Side-chain replacements in a nanobody designed against a conserved archaeal protein

The starting design was a 126-residue nanobody, modelled against a universally conserved protein from the TACK group of archaea, or possibly one domain of it. All structures and binding effects here came from computation, and none was measured in a laboratory.

Target sequence: MEKRLRLPPRIKVLEALSAIADGRVRREGDHYVIVSSDGSRSYTVYLDEAKGLVYSNDNGTVYRGYVGYPIMAVLMMLGLLSFSKELSEGLRGIPWRELNEKYKNYSMVMDIIRRRIGEDKWPLYEKFIDEVLGELRKLNLRLMDKK

Starting nanobody: QVQLQESGGGLVQAGGSLRLSCAASGGTSSIAAMAWFRQAPGKAREFAAGILILSGITDYEDSVKGRFTISRDNAKNTMYLQMNSLKPEDTAVYYCAAAEYVRRSSPWREEYFDYWGKGTQVTVSS

Predicted starting complex, target first:
Amino acid sequence: MEKRLRLPPRIKVLEALSAIADGRVRREGDHYVIVSSDGSRSYTVYLDEAKGLVYSNDNGTVYRGYVGYPIMAVLMMLGLLSFSKELSEGLRGIPWRELNEKYKNYSMVMDIIRRRIGEDKWPLYEKFIDEVLGELRKLNLRLMDKK
Amino acid sequence: QVQLQESGGGLVQAGGSLRLSCAASGGTSSIAAMAWFRQAPGKAREFAAGILILSGITDYEDSVKGRFTISRDNAKNTMYLQMNSLKPEDTAVYYCAAAEYVRRSSPWREEYFDYWGKGTQVTVSS
Repeated sequence: MEKRLRLPPRIKVLEALSAIADGRVRREGDHYVIVSSDGSRSYTVYLDEAKGLVYSNDNGTVYRGYVGYPIMAVLMMLGLLSFSKELSEGLRGIPWRELNEKYKNYSMVMDIIRRRIGEDKWPLYEKFIDEVLGELRKLNLRLMDKK
Repeated sequence: QVQLQESGGGLVQAGGSLRLSCAASGGTSSIAAMAWFRQAPGKAREFAAGILILSGITDYEDSVKGRFTISRDNAKNTMYLQMNSLKPEDTAVYYCAAAEYVRRSSPWREEYFDYWGKGTQVTVSS
């Protein structure tokens, strides 16, 4: 029986939007490739929509068992998760790997992003995160093994 | 800010074909989806065909599936609707629409579209 993926940390929804806005997601035949924010890594995503199965080799998915941001970015591109072009543009160019390595604390990195976005727009991001997490819960995605 | 302009409407005999165009202009586009809606005389405006900008995935209202094809030319910022095997019941004003936000549960509801063209008349004679 395939393992059910847990919901990700909230910040990973923003990392998914950022990956799309940065142009770091591309389709390659039957799968997708996502390049990390600093270009140092690439992730591979396979999706079997009919069976609700997904593969990704990002650390969150592999080692923490949650829906990683590469998976969410692919789902957003395919219309299987909600997506806001405007909100994604506000997350362009964020050095996610540098920030996560420096602070090792999602709340601190979220505070940095919130200040960049501004208090007038931040509630829109919070609402979007809640919507996506609710959609992921209903999708009930399970991890497939790569062949 | 985003402006949409339709063209290609007209009079055509049943069984014929038309190709509608929707040219998008304005600043850097925040558009996530585009669609064609149509309004027949005396009826509500309804979804006909749509396309997701990021993936190119298309969707169609049941009555036009297999006859209508939506497409997009990224270089020209233009969306097309190829309408084949036209029927008198396809007679309507066709509107181009664009949305900044894609909602998974109800992506093609009229109220979710932020920008609208003025419409182009399609008349299919028997």

Residues are numbered sequentially along each chain, without an antibody numbering scheme.

The nanobody sat on a target loop running from Gly79 to Ser84 and on the helices around it. From CDR1, Ala32 rested against the target's Phe83. From CDR2, Leu54 nestled among Ile20, Met77 and Phe83, Ser55 hydrogen-bonded to the Met77 backbone, and Ile57 lay against Leu78. CDR3 followed the loop, with the main chain of Glu100, Val102 and Arg104 hydrogen-bonded to the target's Lys85, Phe83 and Ser82, respectively, while Tyr101 reached across to Phe128 and Glu131.

Each mutant was built on the best design so far, called the baseline, and compared with it.

Predicted affinity for the target fell after L54Y. The binder's Leu54 had filled a hydrophobic patch formed by the target's Ile20, Met77 and Phe83, whereas the tyrosine mutant could not be placed on the target with confidence. A rigid ring with a polar tip may have been a poor match for a site that suited leucine. The starting design remained the baseline.

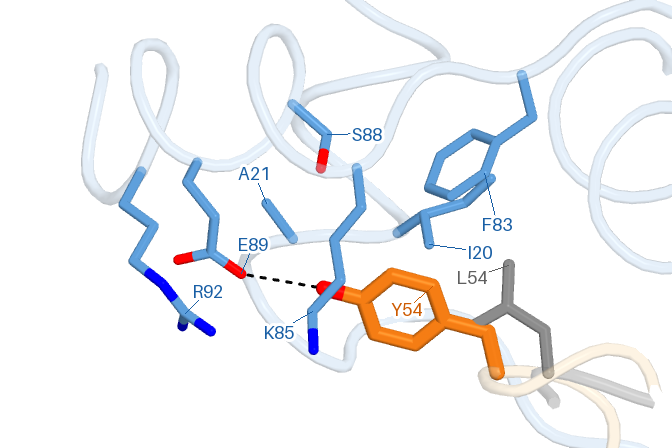
L54Y is shown near target Ile20, Phe83 and Lys85, with the old side chain in gray, the new one in orange and the target's residues in blue. Throughout, dashed lines are the polar contacts of just the one model drawn; a bond that most other predictions lack is treated as absent in the text.

Owing to L52F and Y112N together, the modelled complex weakened. The binder's Leu52, in CDR2, had only grazed the target's Leu78 and Gly79, and its Tyr112, in CDR3, had made no lasting contact. The mutant had no reliable placement and was set aside. Phenylalanine might have crowded the interface, or asparagine might have deprived CDR3 of internal support, but the two effects could not be separated.

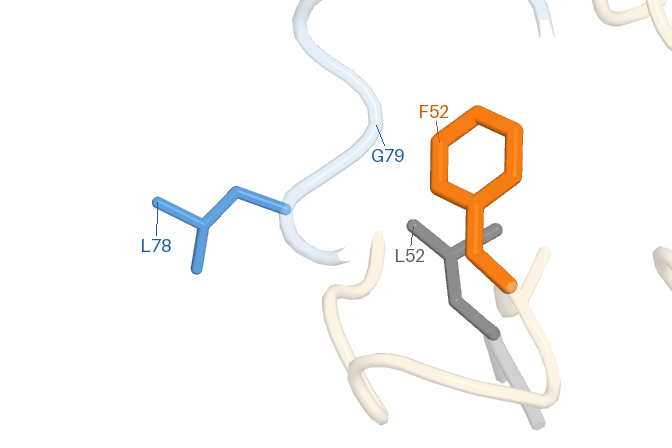
L52F is shown beside target Leu78 and Gly79.

When the binder took on R104V, the result was essentially no change in predicted binding. Arg104 had lain against the target's Leu80, Leu81 and Glu135 and donated a hydrogen bond to the Leu80 backbone. Valine gave up that bond but kept the packing and the main-chain bond to Ser82, and the binder's Val102 gained its own main-chain bond to Ser82. This suggested that arginine's charged tip was dispensable. With no clear gain, the baseline kept Arg104.

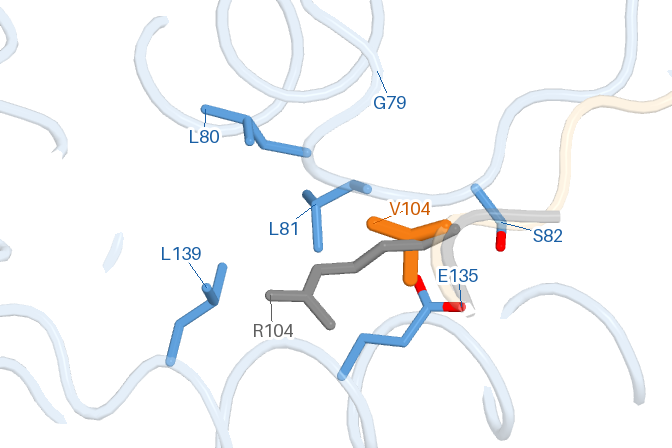
R104V is shown with target Leu80, Leu81, Ser82 and Glu135.

Y101N was a predicted setback. The binder's Tyr101 had spread over the target's Ser82, Ser84, Phe128 and Glu131 and hydrogen-bonded to Glu131. With asparagine, the model no longer settled on a convincing complex. Asparagine can also form hydrogen bonds, but it probably lacked the reach and the broad aromatic face that this surface called for. Tyr101 stayed.

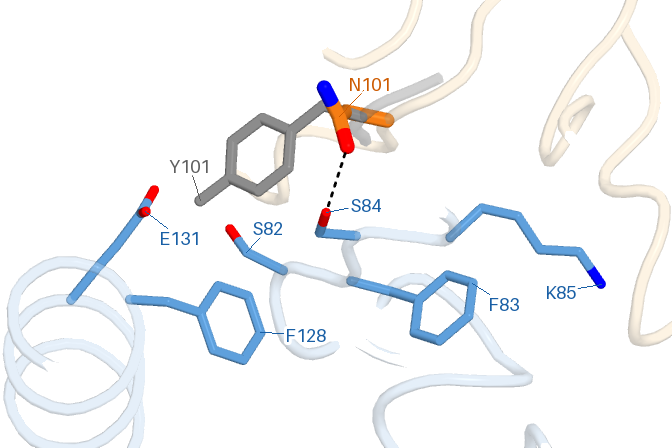
Y101N is shown among target Ser82, Ser84, Phe128 and Glu131.

Computed affinity was reduced after the pair S30I and L54R. The binder's Ser30, in CDR1, had merely brushed the target's Lys85, while Leu54 had occupied the patch at Ile20, Met77 and Phe83. The mutant's position on the target was uncertain. Putting a charge among nonpolar side chains is usually costly, which made arginine a plausible cause, though isoleucine could have contributed. Neither replacement was kept.

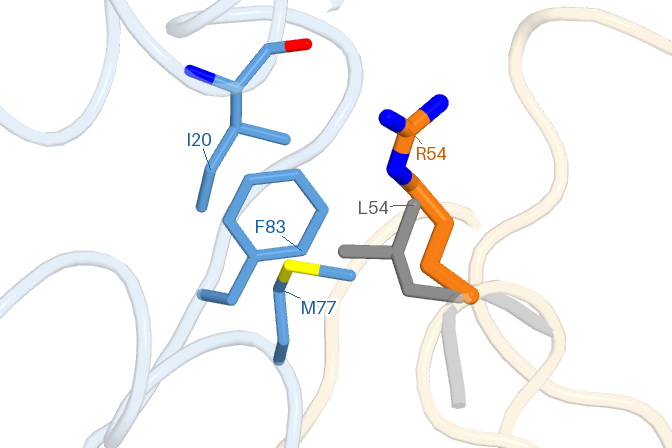
L54R is shown laid onto the earlier design's pose, near target Ile20, Met77 and Phe83.

With L54M alone, the predicted complex weakened. Methionine is hydrophobic and close to leucine in size, yet the contacts with the target's Ile20, Met77 and Phe83 gave way to an uncertain arrangement. Being nonpolar was apparently not enough here. The patch may have favored leucine's branched shape over a flexible, unbranched chain, and the baseline was unchanged.

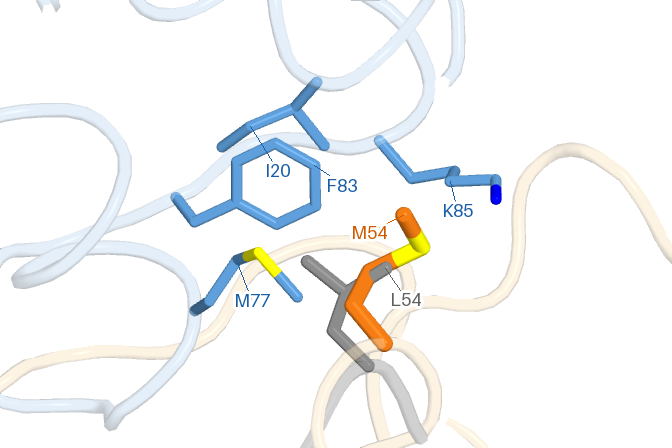
L54M is shown with target Ile20, Met77, Phe83 and Lys85.

Giving the binder both L54V and E100Y brought a loss of predicted binding. Valine shortened the side chain facing the target's hydrophobic patch. Tyrosine replaced Glu100, which had paired its backbone with the target's Lys85 while holding a negative charge near Glu86. No trustworthy complex emerged, and both replacements were dropped. Valine falling short of the patch would fit the other results at position 54, but this mutant did not isolate it.

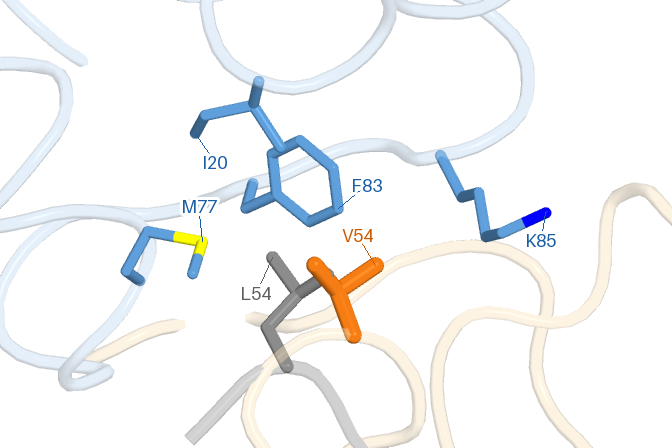
L54V is shown with target Ile20, Met77, Phe83 and Lys85.

S30D was, by the computation, a step backward. The binder's Ser30 had made only glancing contact with the target's Lys85. An aspartate might seem a natural partner for that lysine, although the target's Glu86 was also nearby. The mutant could not be positioned reliably, and so light an original contact did not explain why. Ser30 was retained.

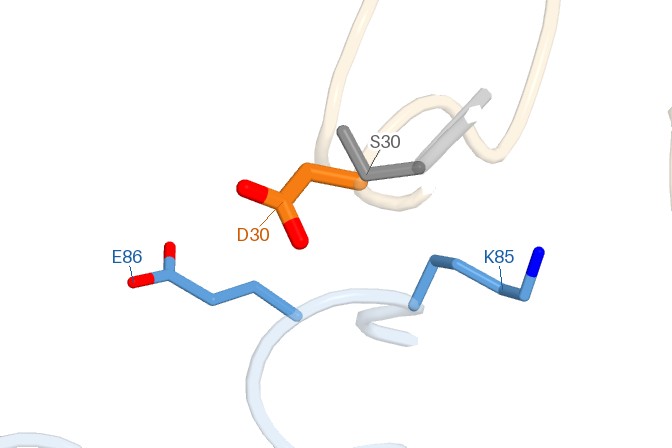
S30D is shown near target Lys85 and Glu86.

Predicted affinity improved greatly after V102W. The binder's Val102 had engaged the target through a main-chain hydrogen bond with Phe83. Tryptophan kept that bond, settled against the target's Gly79 and hydrogen-bonded to its backbone. Glycine has no side chain, so it leaves the main chain open to a large, flat neighbor. The indole ring probably exploited this, covering surface that valine could not reach while offering its NH as a donor. This mutant became the baseline.

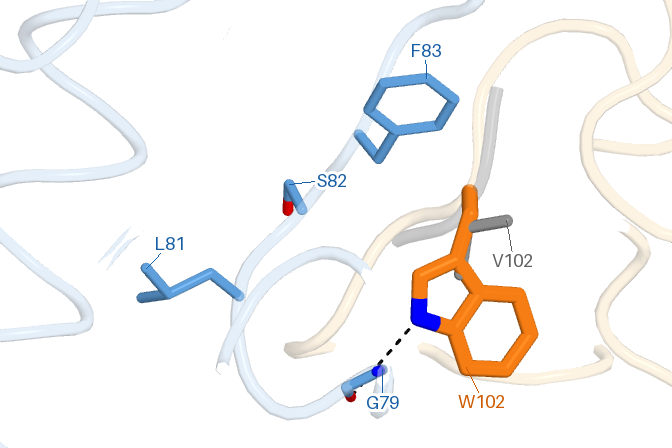
V102W is shown with target Gly79, Leu81, Ser82 and Phe83.

Owing to S55A, the modelled complex strengthened. The binder's Ser55 had hydrogen-bonded to the backbone of the target's Met77, whereas alanine only just touched that residue. The contacts therefore did not account for the gain. One possibility was that the bond had not repaid the cost of stripping water from a hydroxyl beside a nonpolar patch. Ala55 joined Trp102 in the baseline.

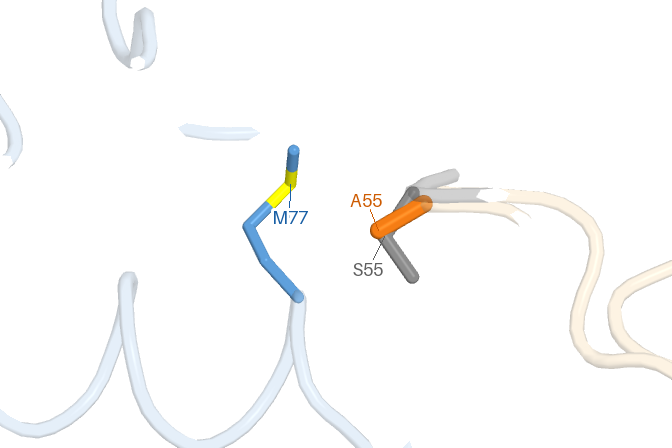
S55A is shown beside target Met77.

When the binder took on S105I, the result was a loss of predicted binding. Ser105, in CDR3, had lightly touched the target's Glu131 and Glu135, and isoleucine pressed more fully against Glu135. Closer contact did not help, perhaps because a bulky hydrocarbon shielded the acidic surface from water without offering a polar partner. The baseline kept serine.

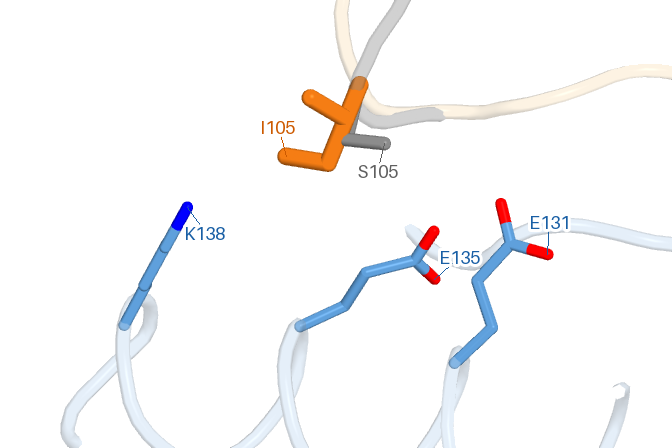
S105I is shown near target Glu131, Glu135 and Lys138.

A32L combined with R103K was predicted to be a severe setback. In the baseline, the binder's Ala32 fitted against the target's Phe83, and its Arg103 formed a salt bridge with Glu131. The mutant had no dependable binding arrangement. Leucine may have been too large for the space beside Phe83, and lysine, though still positive, lacks arginine's length and its flat, forked hydrogen-bonding group. Either or both could have been responsible, and neither was carried forward.

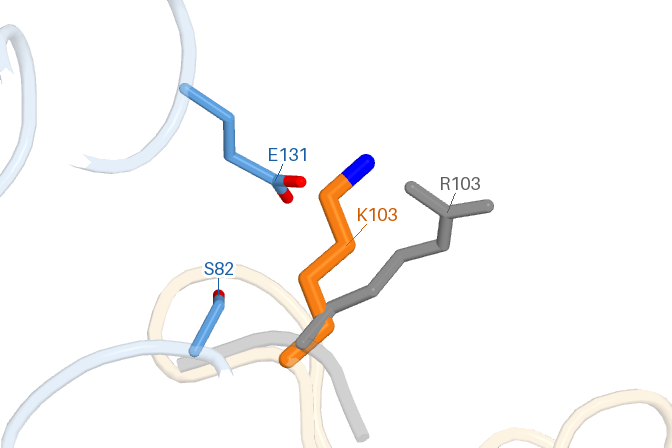
R103K is shown with target Ser82 and Glu131.

Computed affinity was about the same after E100D. Like the binder's original glutamate, aspartate kept the backbone bond with the target's Lys85 and left a negative charge close to Glu86. Shortening the side chain thus altered neither feature, and the baseline kept Glu100.

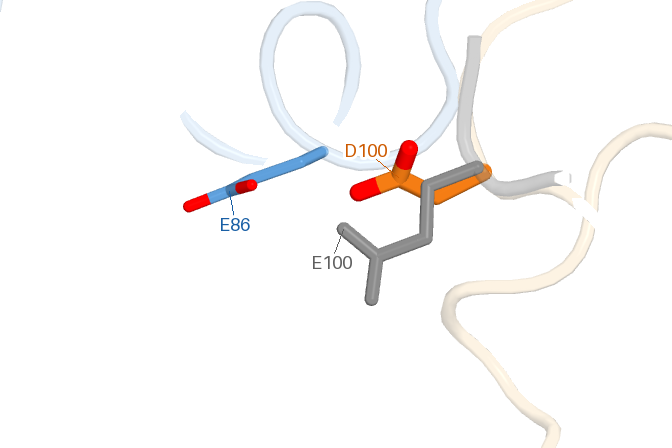
E100D is shown near target Glu86.

With E100V, the predicted complex held together much as before. Valine removed the like-charge pairing with the target's Glu86 and preserved the backbone bond with Lys85. The repulsion had presumably been mild, as it often is where water screens the charges. Together with the aspartate mutant, this suggested that position 100 worked mainly through its main chain. Glu100 again stayed.

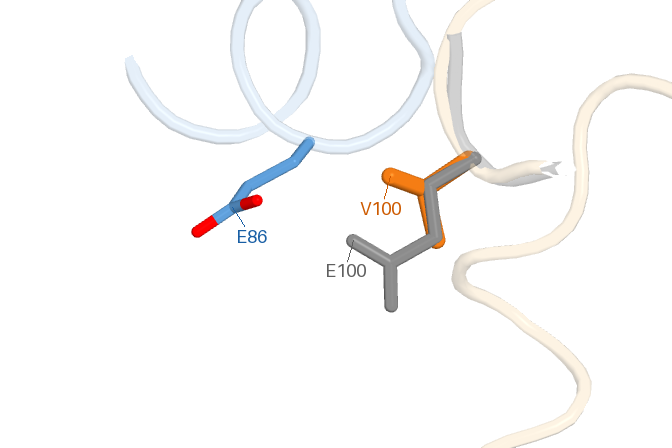
E100V is shown near target Glu86.

Giving the binder I57V and R104A together brought an improvement in predicted binding. Val57 lay against the target's Leu78 as isoleucine had. Ala104 lost arginine's contact with Glu135 and its hydrogen bond, which in this baseline went to the Gly79 backbone, but kept the packing against Leu80 and Leu81 and the main-chain bond to Ser82. The binder's Trp102 gained a main-chain bond to Ser82, and its bond to Gly79, which had not persisted in the baseline, reappeared. Removing arginine may have left Gly79 free for the indole, although neither replacement could be credited alone. Both were kept.

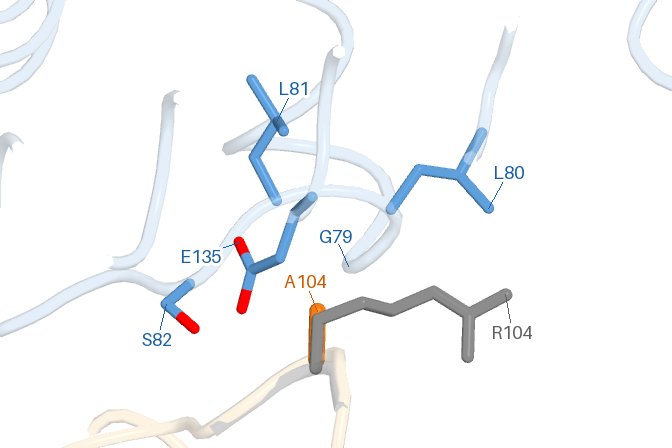
R104A is shown with target Gly79, Leu80, Leu81, Ser82 and Glu135.

That mutant was the best design overall. It carried S55A, I57V, V102W and R104A, had a confidently modelled interface, and was predicted to bind far better than the starting design.

Final nanobody: QVQLQESGGGLVQAGGSLRLSCAASGGTSSIAAMAWFRQAPGKAREFAAGILILAGVTDYEDSVKGRFTISRDNAKNTMYLQMNSLKPEDTAVYYCAAAEYWRASSPWREEYFDYWGKGTQVTVSS

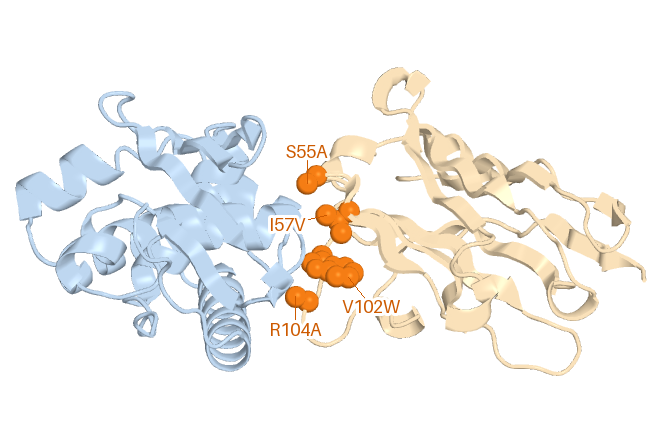
The whole final complex is shown with the target in pale blue, the binder in pale orange and the side chains that differ from the start as orange spheres.

For this target, the predictions favored a CDR3 that followed the exposed loop, making main-chain hydrogen bonds to Ser82, Phe83 and Lys85. Large aromatics suited two binder positions: tryptophan at 102, against the target's Gly79, and tyrosine at 101, against Phe128 and Glu131. Leucine was preferred at 54, in the patch formed by Ile20, Met77 and Phe83. Small nonpolar side chains served at 55, 57 and 104, while position 100 tolerated glutamate, aspartate or valine. The binder's Ala32 beside Phe83 and its Arg103 opposite Glu131 were best left in place, though they were only tested together. The predictions argued against reshaping Leu54, trading Tyr101 for a short polar residue, placing an acid at 30, or pushing a bulky hydrophobic side chain from 105 onto the target's Glu135.